Minibinder mutants against a Burkholderia LprI family protein

A tryptophan, set beside a lysine on one of the target's helices, is the landmark of this largely helical site. The target is a Burkholderia protein of the LprI lysozyme inhibitor family, possibly a single domain of it, and the binder is a 90-residue miniprotein. All structures here are modeled rather than measured, so every effect on binding is a prediction.

Target sequence: MEAVRRCVLDQQLQQIDSAYRSLARKLRQRNPDAAAQLAKSQTGWAGFAGDTCDYVKTTNPQQMIPSDAWLNCWVDFSRARGRILKKWEAQLTQPN

Starting binder: MLTAEELERIIEILERIASSLFRIYVDLRQLLWNLKEMLRRDPGDRELRRIVEDLEEYLEAILREMERVFEEIGRRKREYRRAREAERRR

The predicted pose of the binder on its target:
């Protein structure tokens, strides 16, 4: 279970990084200040996810092995972030 | 029943979460401003309009989450005071 969860998390983080970089590139072409703000939001997301998953590991509301609770939390955060970054990347048009 | 020490750690983490949410909110408000500027330059860009609408909803969700975190901090601080009081009586 842990090895599978780690593998899923690694895949999600790679997808997030790929989607983020593609979205940032498209955004930078239209508005460099917007791309800078997206970059700040990406750093902020990582900090928020880490603090929240530390909270979940500490309080352990699902009464799991703490490292499993931590991994599940990170997988859930990563899926949610990946979905919105991929959606916006697909929606954002390139300038002519 | 959590000890006073465990509650102190939990409160510290919750306060970090609240601080992180506030920073994200500020950064995303600034992103929203820049996206709206892009939309003003190209008002017919329907996909950009959808992104702006999504981000507005996301900002509202962040505000609701901040409210929940503040409420949780309050609850945990009350728990902490009770645990500390019980430990002093021993």
């Amino acid at each position: 279970m842990e090895a599978v969860r780690r593998c899923v998390l690694d895949q999600q983080l790679q997808q997030i990084d790929s989607a983020y970089r593609s979205l940032a590139r498209k955004l930078r072409q239209r508005n460099p200040d917007a791309a800078a703000q997206l970059a700040k939001s990406q750093t902020g997301w990582a900090g928020f996810a880490g603090d929240t998953c530390d909270y979940v590991k500490t309080t352990n509301p699902q009464q799991m092995i703490p490292s499993d609770a931590w991994l599940n939390c990170w997988v859930d955060f990563s899926r949610a972030r990946g979905r919105i970054l991929k959606k916006w990347e697909a929606q954002l048009t390139q300038p002519n | 029943m959590l000890t006073a020490e465990e509650l102190e750690r939990i409160i510290e983490i919750l306060e970090r979460i609240a601080s992180s949410l506030f920073r994200i909110y500020v950064d995303l408000r600034q992103l929203l401003w820049n996206l709206k500027e892009m939309l003003r330059r190209d008002p017919g860009d329907r996909e950009l309009r959808r992104i702006v609408e999504d981000l507005e909803e996301y900002l509202e969700a962040i505000l609701r989450e901040m409210e929940r975190v503040f409420e949780e901090i309050g609850r945990r601080k009350r728990e902490y005071r009770r645990a500390r009081e019980a430990e002093r009586r021993r």

The binder's first helix runs along the target from Y55 and F48, past G44 and A34, to N31. In the loop that follows, binder D45 forms a salt bridge with target R30, and the second helix covers the tryptophan, target W88. Each mutant is made from, and compared with, the best design so far, called the incumbent. All mutations are in the binder.

One would expect the E65Q mutant to bind about as tightly as the starting design, which remains the incumbent. Neither glutamate nor glutamine at this second-helix position makes steady contact with the target, so the charge appears to matter little.

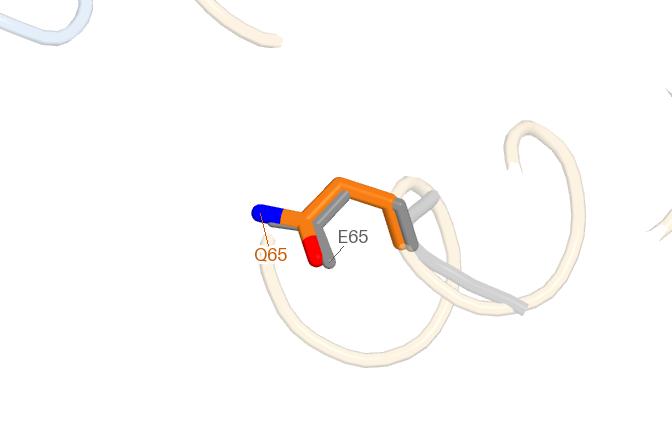
E65Q, with no target residue near enough to draw; close-ups show old side chains in gray, new ones in orange and target residues in blue. Dashes in these pictures mark polar contacts in a single prediction; a bond that most other predictions lack is treated as absent in the text.

The short version for N34D with R50K: likely much worse binding. Binder N34 has a backbone hydrogen bond to target N31 and rests against D33 and A34, whereas the aspartate has no steady contact. K50 loses the arginine's faint touch on target Q91, the pose shifts, and binder S20 loses its hydrogen bond to target D51. Repulsion between the new aspartate and target D33 is plausible, though the two mutations cannot be separated.

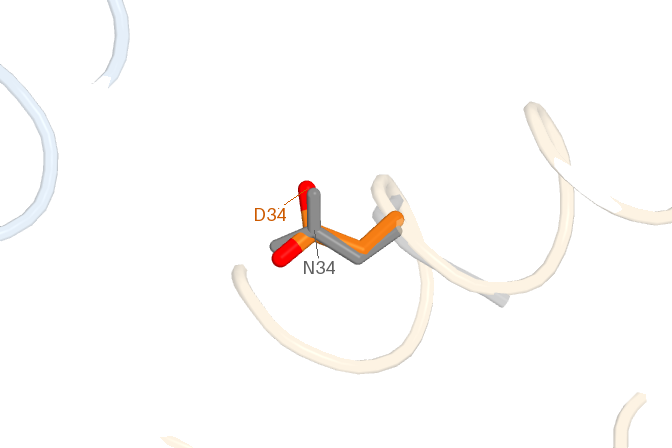
N34D, with the old binder laid onto the new pose and no target residue close enough to draw.

With R16H and R50I, the binder is predicted to grip the target less well. In the first helix, R16's salt bridge to target D51 gives way to a hydrogen bond and packing from histidine, which is shorter and mostly uncharged. I50 settles against target Q91, but binder N34 and D45 lose their hydrogen bonds to target N31 and T93. The lost charge pairing may be part of the cost.

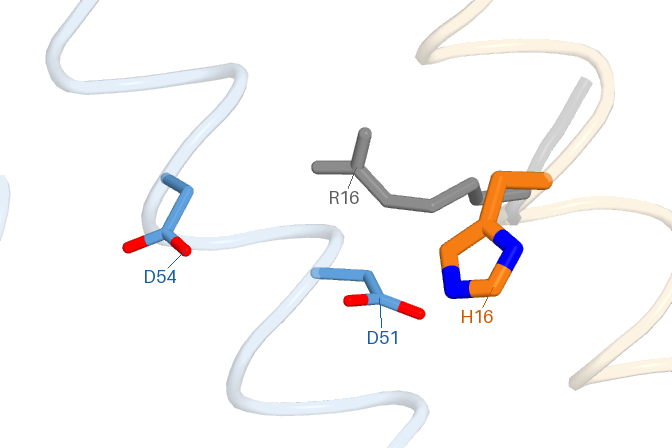
R16H beside target D51 and D54.

Following R9Y and D54V, the binder is expected to bind far less tightly, and the model cannot place it reliably. R9 has no steady target contact to lose. Binder D54, however, forms a salt bridge with target K87 and both hydrogen-bonds to and lies against W88. Valine can supply neither polar interaction, making it the likelier culprit of the pair.

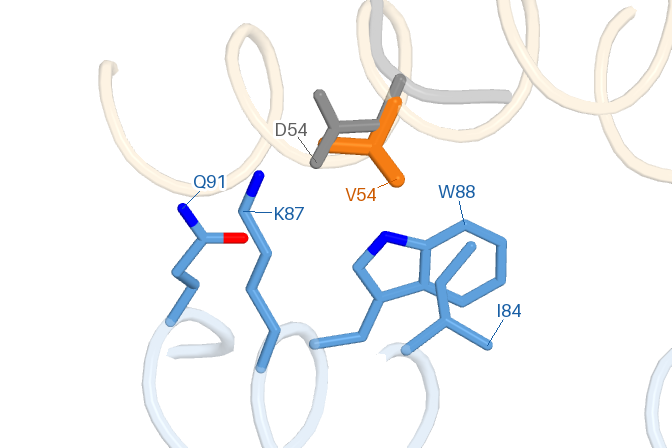
D54V laid onto the earlier pose, near target I84, K87, W88 and Q91.

After L31F and L48M, the predicted affinity is lower. Binder L31 sits against target A34 and Q37, and the phenylalanine also reaches L27, L38 and W88. M48, like the leucine before it, only grazes target R30 and L92. Despite the ring's wider reach, binder D54 loses its hydrogen bond to target W88, gaining one to Q91, and binder M38 leaves target L27. The ring may be crowding its neighbors.

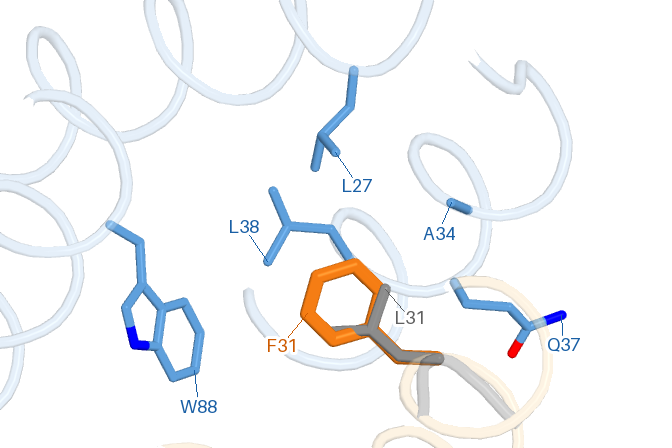
L31F among target L27, A34, Q37, L38 and W88.

Predicted binding with I51L improves, and this mutant becomes the incumbent. The isoleucine in the second helix contacts target W88, Q91 and L92, and the leucine keeps W88 and Q91. Binder D54 moves its hydrogen bond from target W88 to Q91, while binder D27 and N34 gain packing against target S41 and N31. These exchanges do not clearly explain the gain, but leucine branches farther from the backbone and generally suits a helix better.

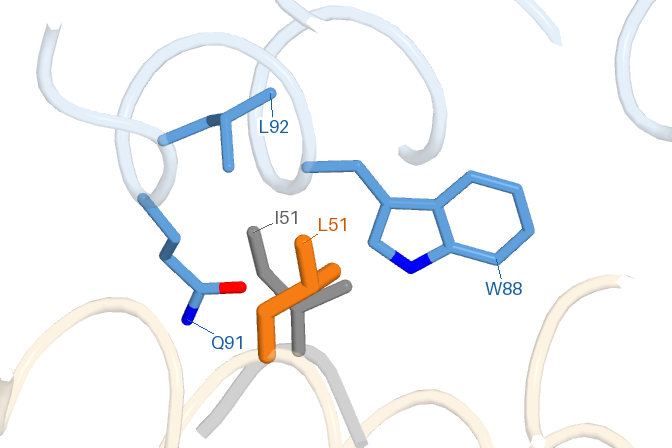
I51L against target W88, Q91 and L92.

One would expect the L31Y mutant to bind far more weakly than the incumbent, and no dependable pose emerges. The leucine rests on target A34, with several target leucines nearby. Tyrosine probably brings too much bulk, along with a hydroxyl that is costly to bury, a reading consistent with the earlier phenylalanine mutant.

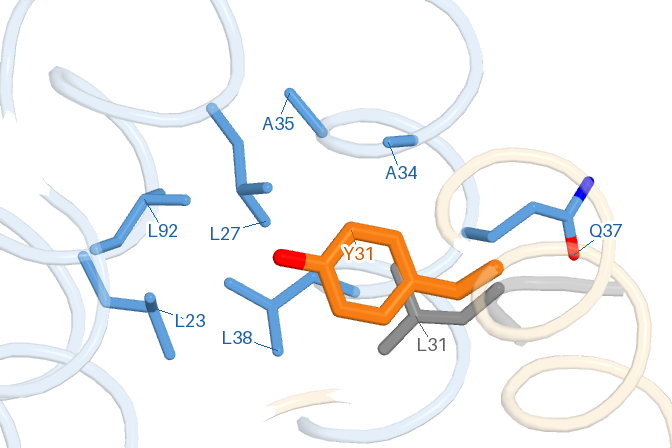
L31Y laid onto the earlier pose, near target L27, A34, Q37, L38 and L92.

The short version for R16W with M38E: likely much worse binding, with no trustworthy model of the complex. Tryptophan cannot reproduce R16's salt bridge to target D51. Glutamate puts a charge where M38, late in the first helix, lies against target R30 and N31. Either could be responsible, and any attraction to R30 evidently does not rescue the pair.

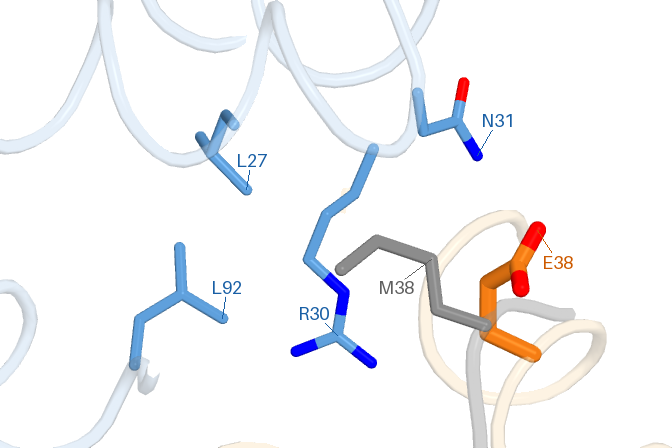
M38E laid onto the earlier pose, near target L27, R30, N31 and L92.

With R16H and L48N, the modeled grip on the target is much weaker. This time the histidine hardly reaches target D51, and N48 gives up the leucine's light contacts with target R30, Q91 and L92. Binder E47 gains a salt bridge to target R30, but binder N34 comes away from target N31 and D33. The drop exceeds that of the earlier R16H mutant, hinting that L48 supports this end of the interface, although the parent designs also differ.

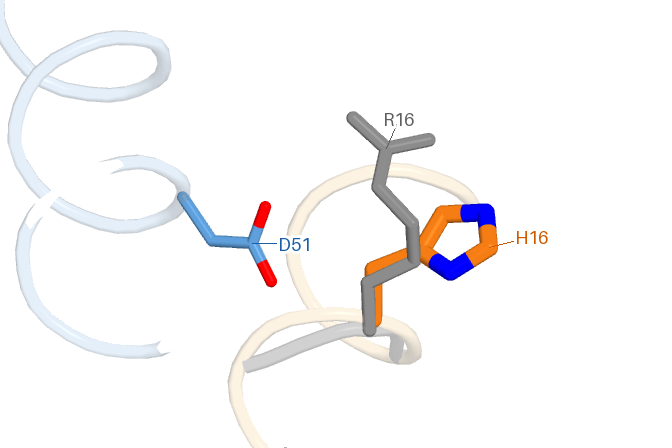
R16H beside target D51.

Following M38I and Y58R, the binder should bind far less tightly, as modeled, and its placement becomes uncertain. M38 lies on target R30 and N31, and binder Y58 lies on target W88. Isoleucine lacks methionine's flexible reach, while arginine replaces an aromatic partner with a positive charge near target K87. Both are plausible liabilities.

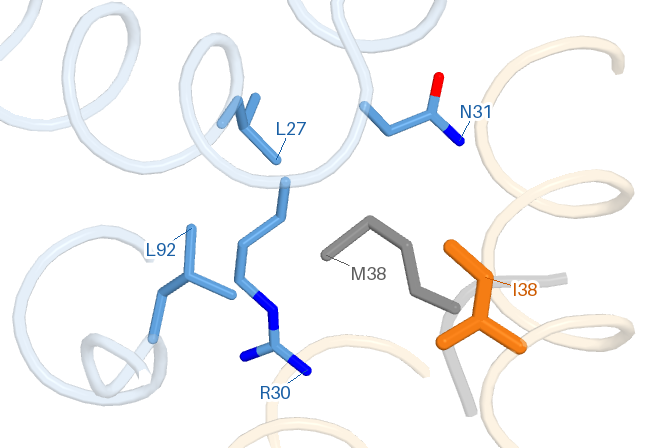
M38I laid onto the earlier pose, near target L27, R30, N31 and L92.

After R50Y and E72Q, the computed affinity is much lower. Y50 brushes target Q91 just as the arginine does, and Q72 keeps the glutamate's hydrogen bond to target Y55. Binder R76 loses its own bond to Y55, and binder N34 loses packing on target N31. These modest changes do not account for so large a drop.

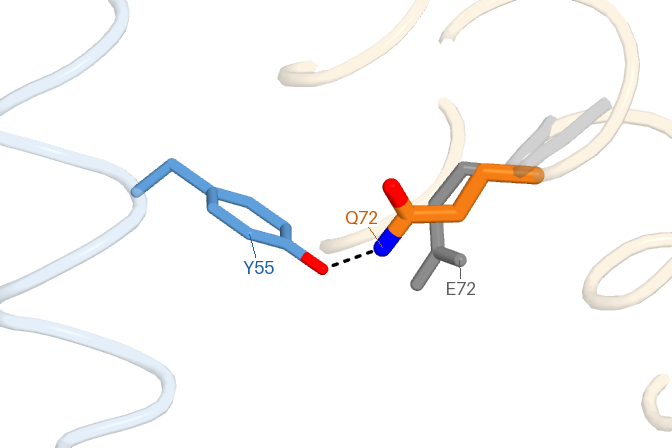
E72Q beside target Y55.

Predicted binding with N34S holds, and the incumbent is unchanged. Serine gives up the asparagine's contacts with target N31 and D33, stays on A34 and hydrogen-bonds to Q37. Binder L31 also gains a backbone hydrogen bond to target Q37. The new bonds seem to offset the losses, so asparagine does not appear essential.

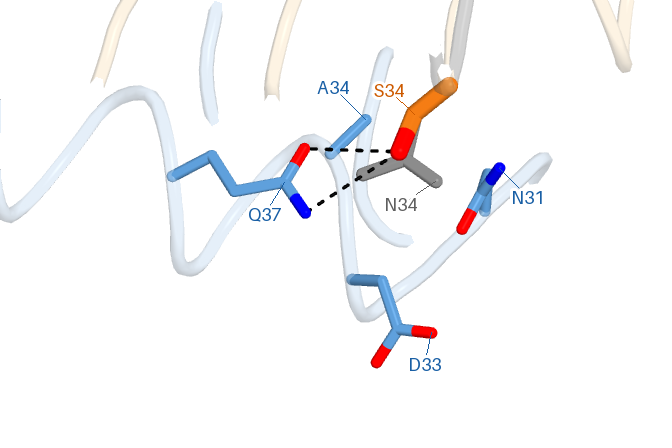
N34S among target N31, D33, A34 and Q37.

One would expect the mutant carrying I10M and N34Y to bind more tightly, and it takes over as the incumbent. M10 keeps the isoleucine's contacts with target Y55 and T59 and extends to T58. Y34 lacks the asparagine's backbone hydrogen bond but spreads across target N31, D33, A34 and Q37. Binder L31 now meets target L38, and binder D45 regains its bond to target T93. Broader coverage at both ends of the first helix may explain the gain, but neither mutation can be credited alone.

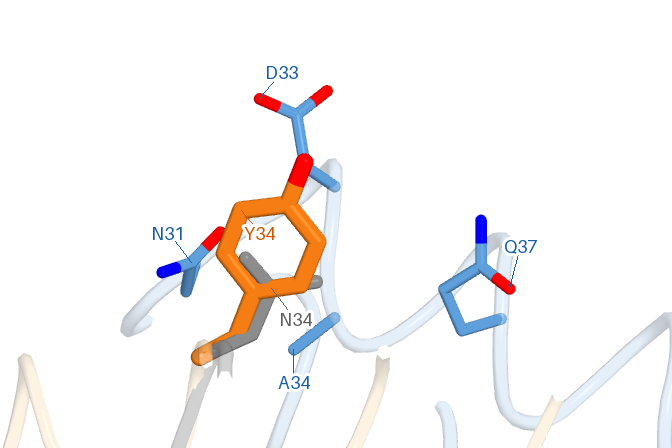
N34Y across target N31, D33, A34 and Q37.

The short version for I24F with Q30K: likely no change, so neither is kept. Binder I24 covers target G44 and F48. The phenylalanine stays over G44, which has no side chain to obstruct it, and trades F48 for S41, W45 and R81. K30 rests on target Q37 as the glutamine does. Binder Y58 loses a hydrogen bond to target R81, and the gains and losses appear to cancel.

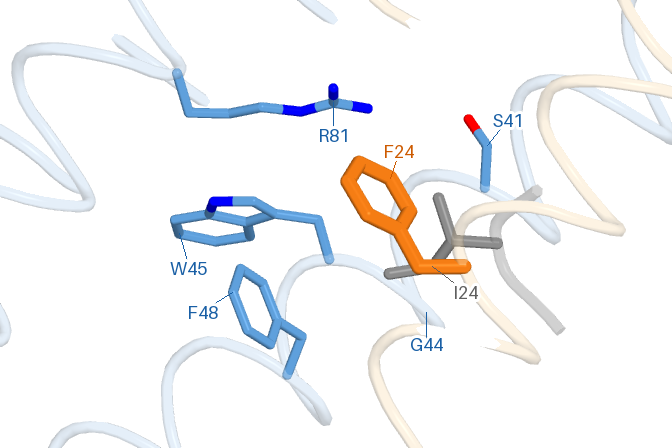
I24F among target S41, G44, W45, F48 and R81.

With I13V and I17V, the binder is predicted to hold the target more loosely. Each mutation trims one carbon from the first helix's contact face. V13 keeps target Y55 but loses D51, and V17 keeps target F48 and D51 but loses T52. The shorter side chains probably fill this stretch less completely.

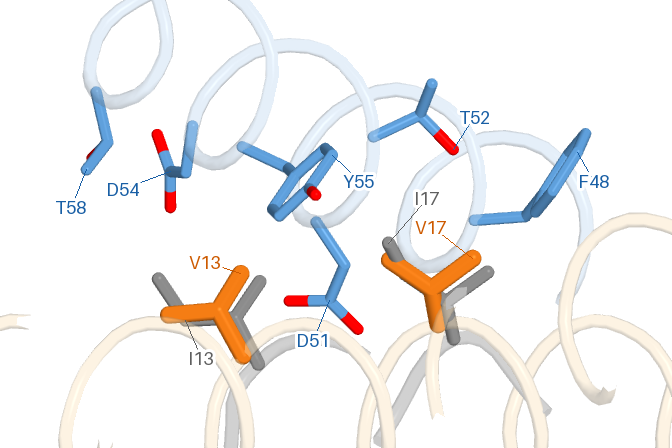
I17V and I13V near target F48, D51, T52 and Y55.

Following I62N, the binder is expected to bind far less tightly, with no reliable pose. I62, in the second helix, has no steady contact with the target, so lost contacts cannot explain this. It may help hold the binder's helices together, a job poorly suited to a polar asparagine.

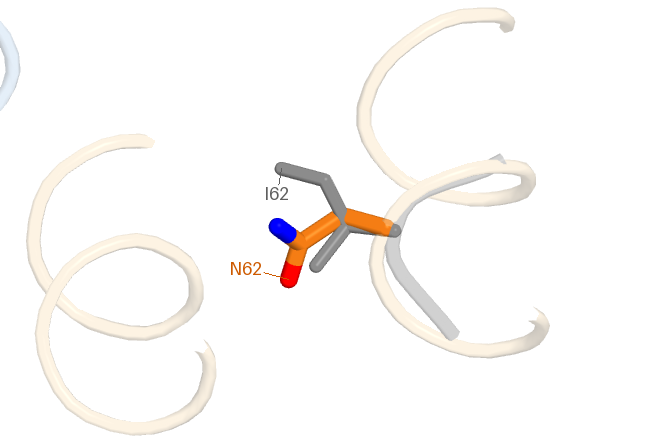
I62N laid onto the earlier pose, with no target residue close enough to draw.

The best design overall carries I10M, N34Y and I51L. It is predicted to bind better than the start, and its interface is modeled with confidence.

Final binder: MLTAEELERMIEILERIASSLFRIYVDLRQLLWYLKEMLRRDPGDRELRRLVEDLEEYLEAILREMERVFEEIGRRKREYRRAREAERRR

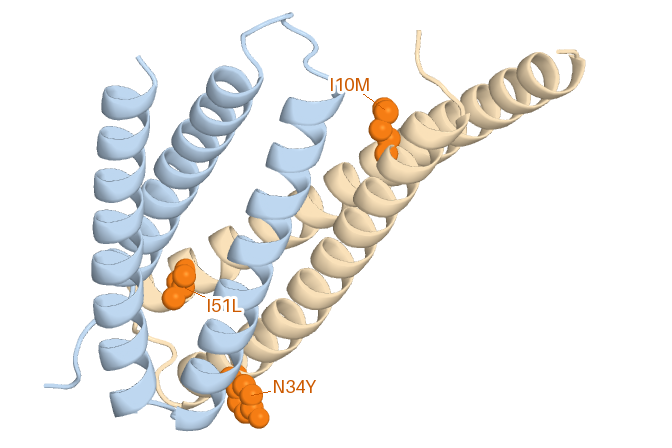
The final complex, with the target in pale blue, the binder in pale orange and the side chains that differ from the start as orange spheres.

The predictions favor a long, mostly nonpolar face on the binder's first helix: M10, I13, L14 and I17 along the target surface from F48 to T59, L21 on target F48, and isoleucine or phenylalanine at position 24 over target G44. Farther along, they favor leucine at position 31, an uncharged residue at 34 (tyrosine in the best design, paired with M10) and methionine at 38. On the second helix, leucine is preferred to isoleucine at 51, joining binder L55 and Y58 against target W88.

The favored design also keeps the salt bridges from binder R16, D45 and D54 to target D51, R30 and K87, respectively, and the hydrogen bonds from binder E72 and R76 to target Y55. The clearest changes to avoid are tyrosine at 31 and asparagine at 62. Evidence from paired mutations alone also argues against phenylalanine at 31, aspartate at 34, valines at 13 and 17, and replacing binder R16, M38, L48, R50, D54, Y58 or E72.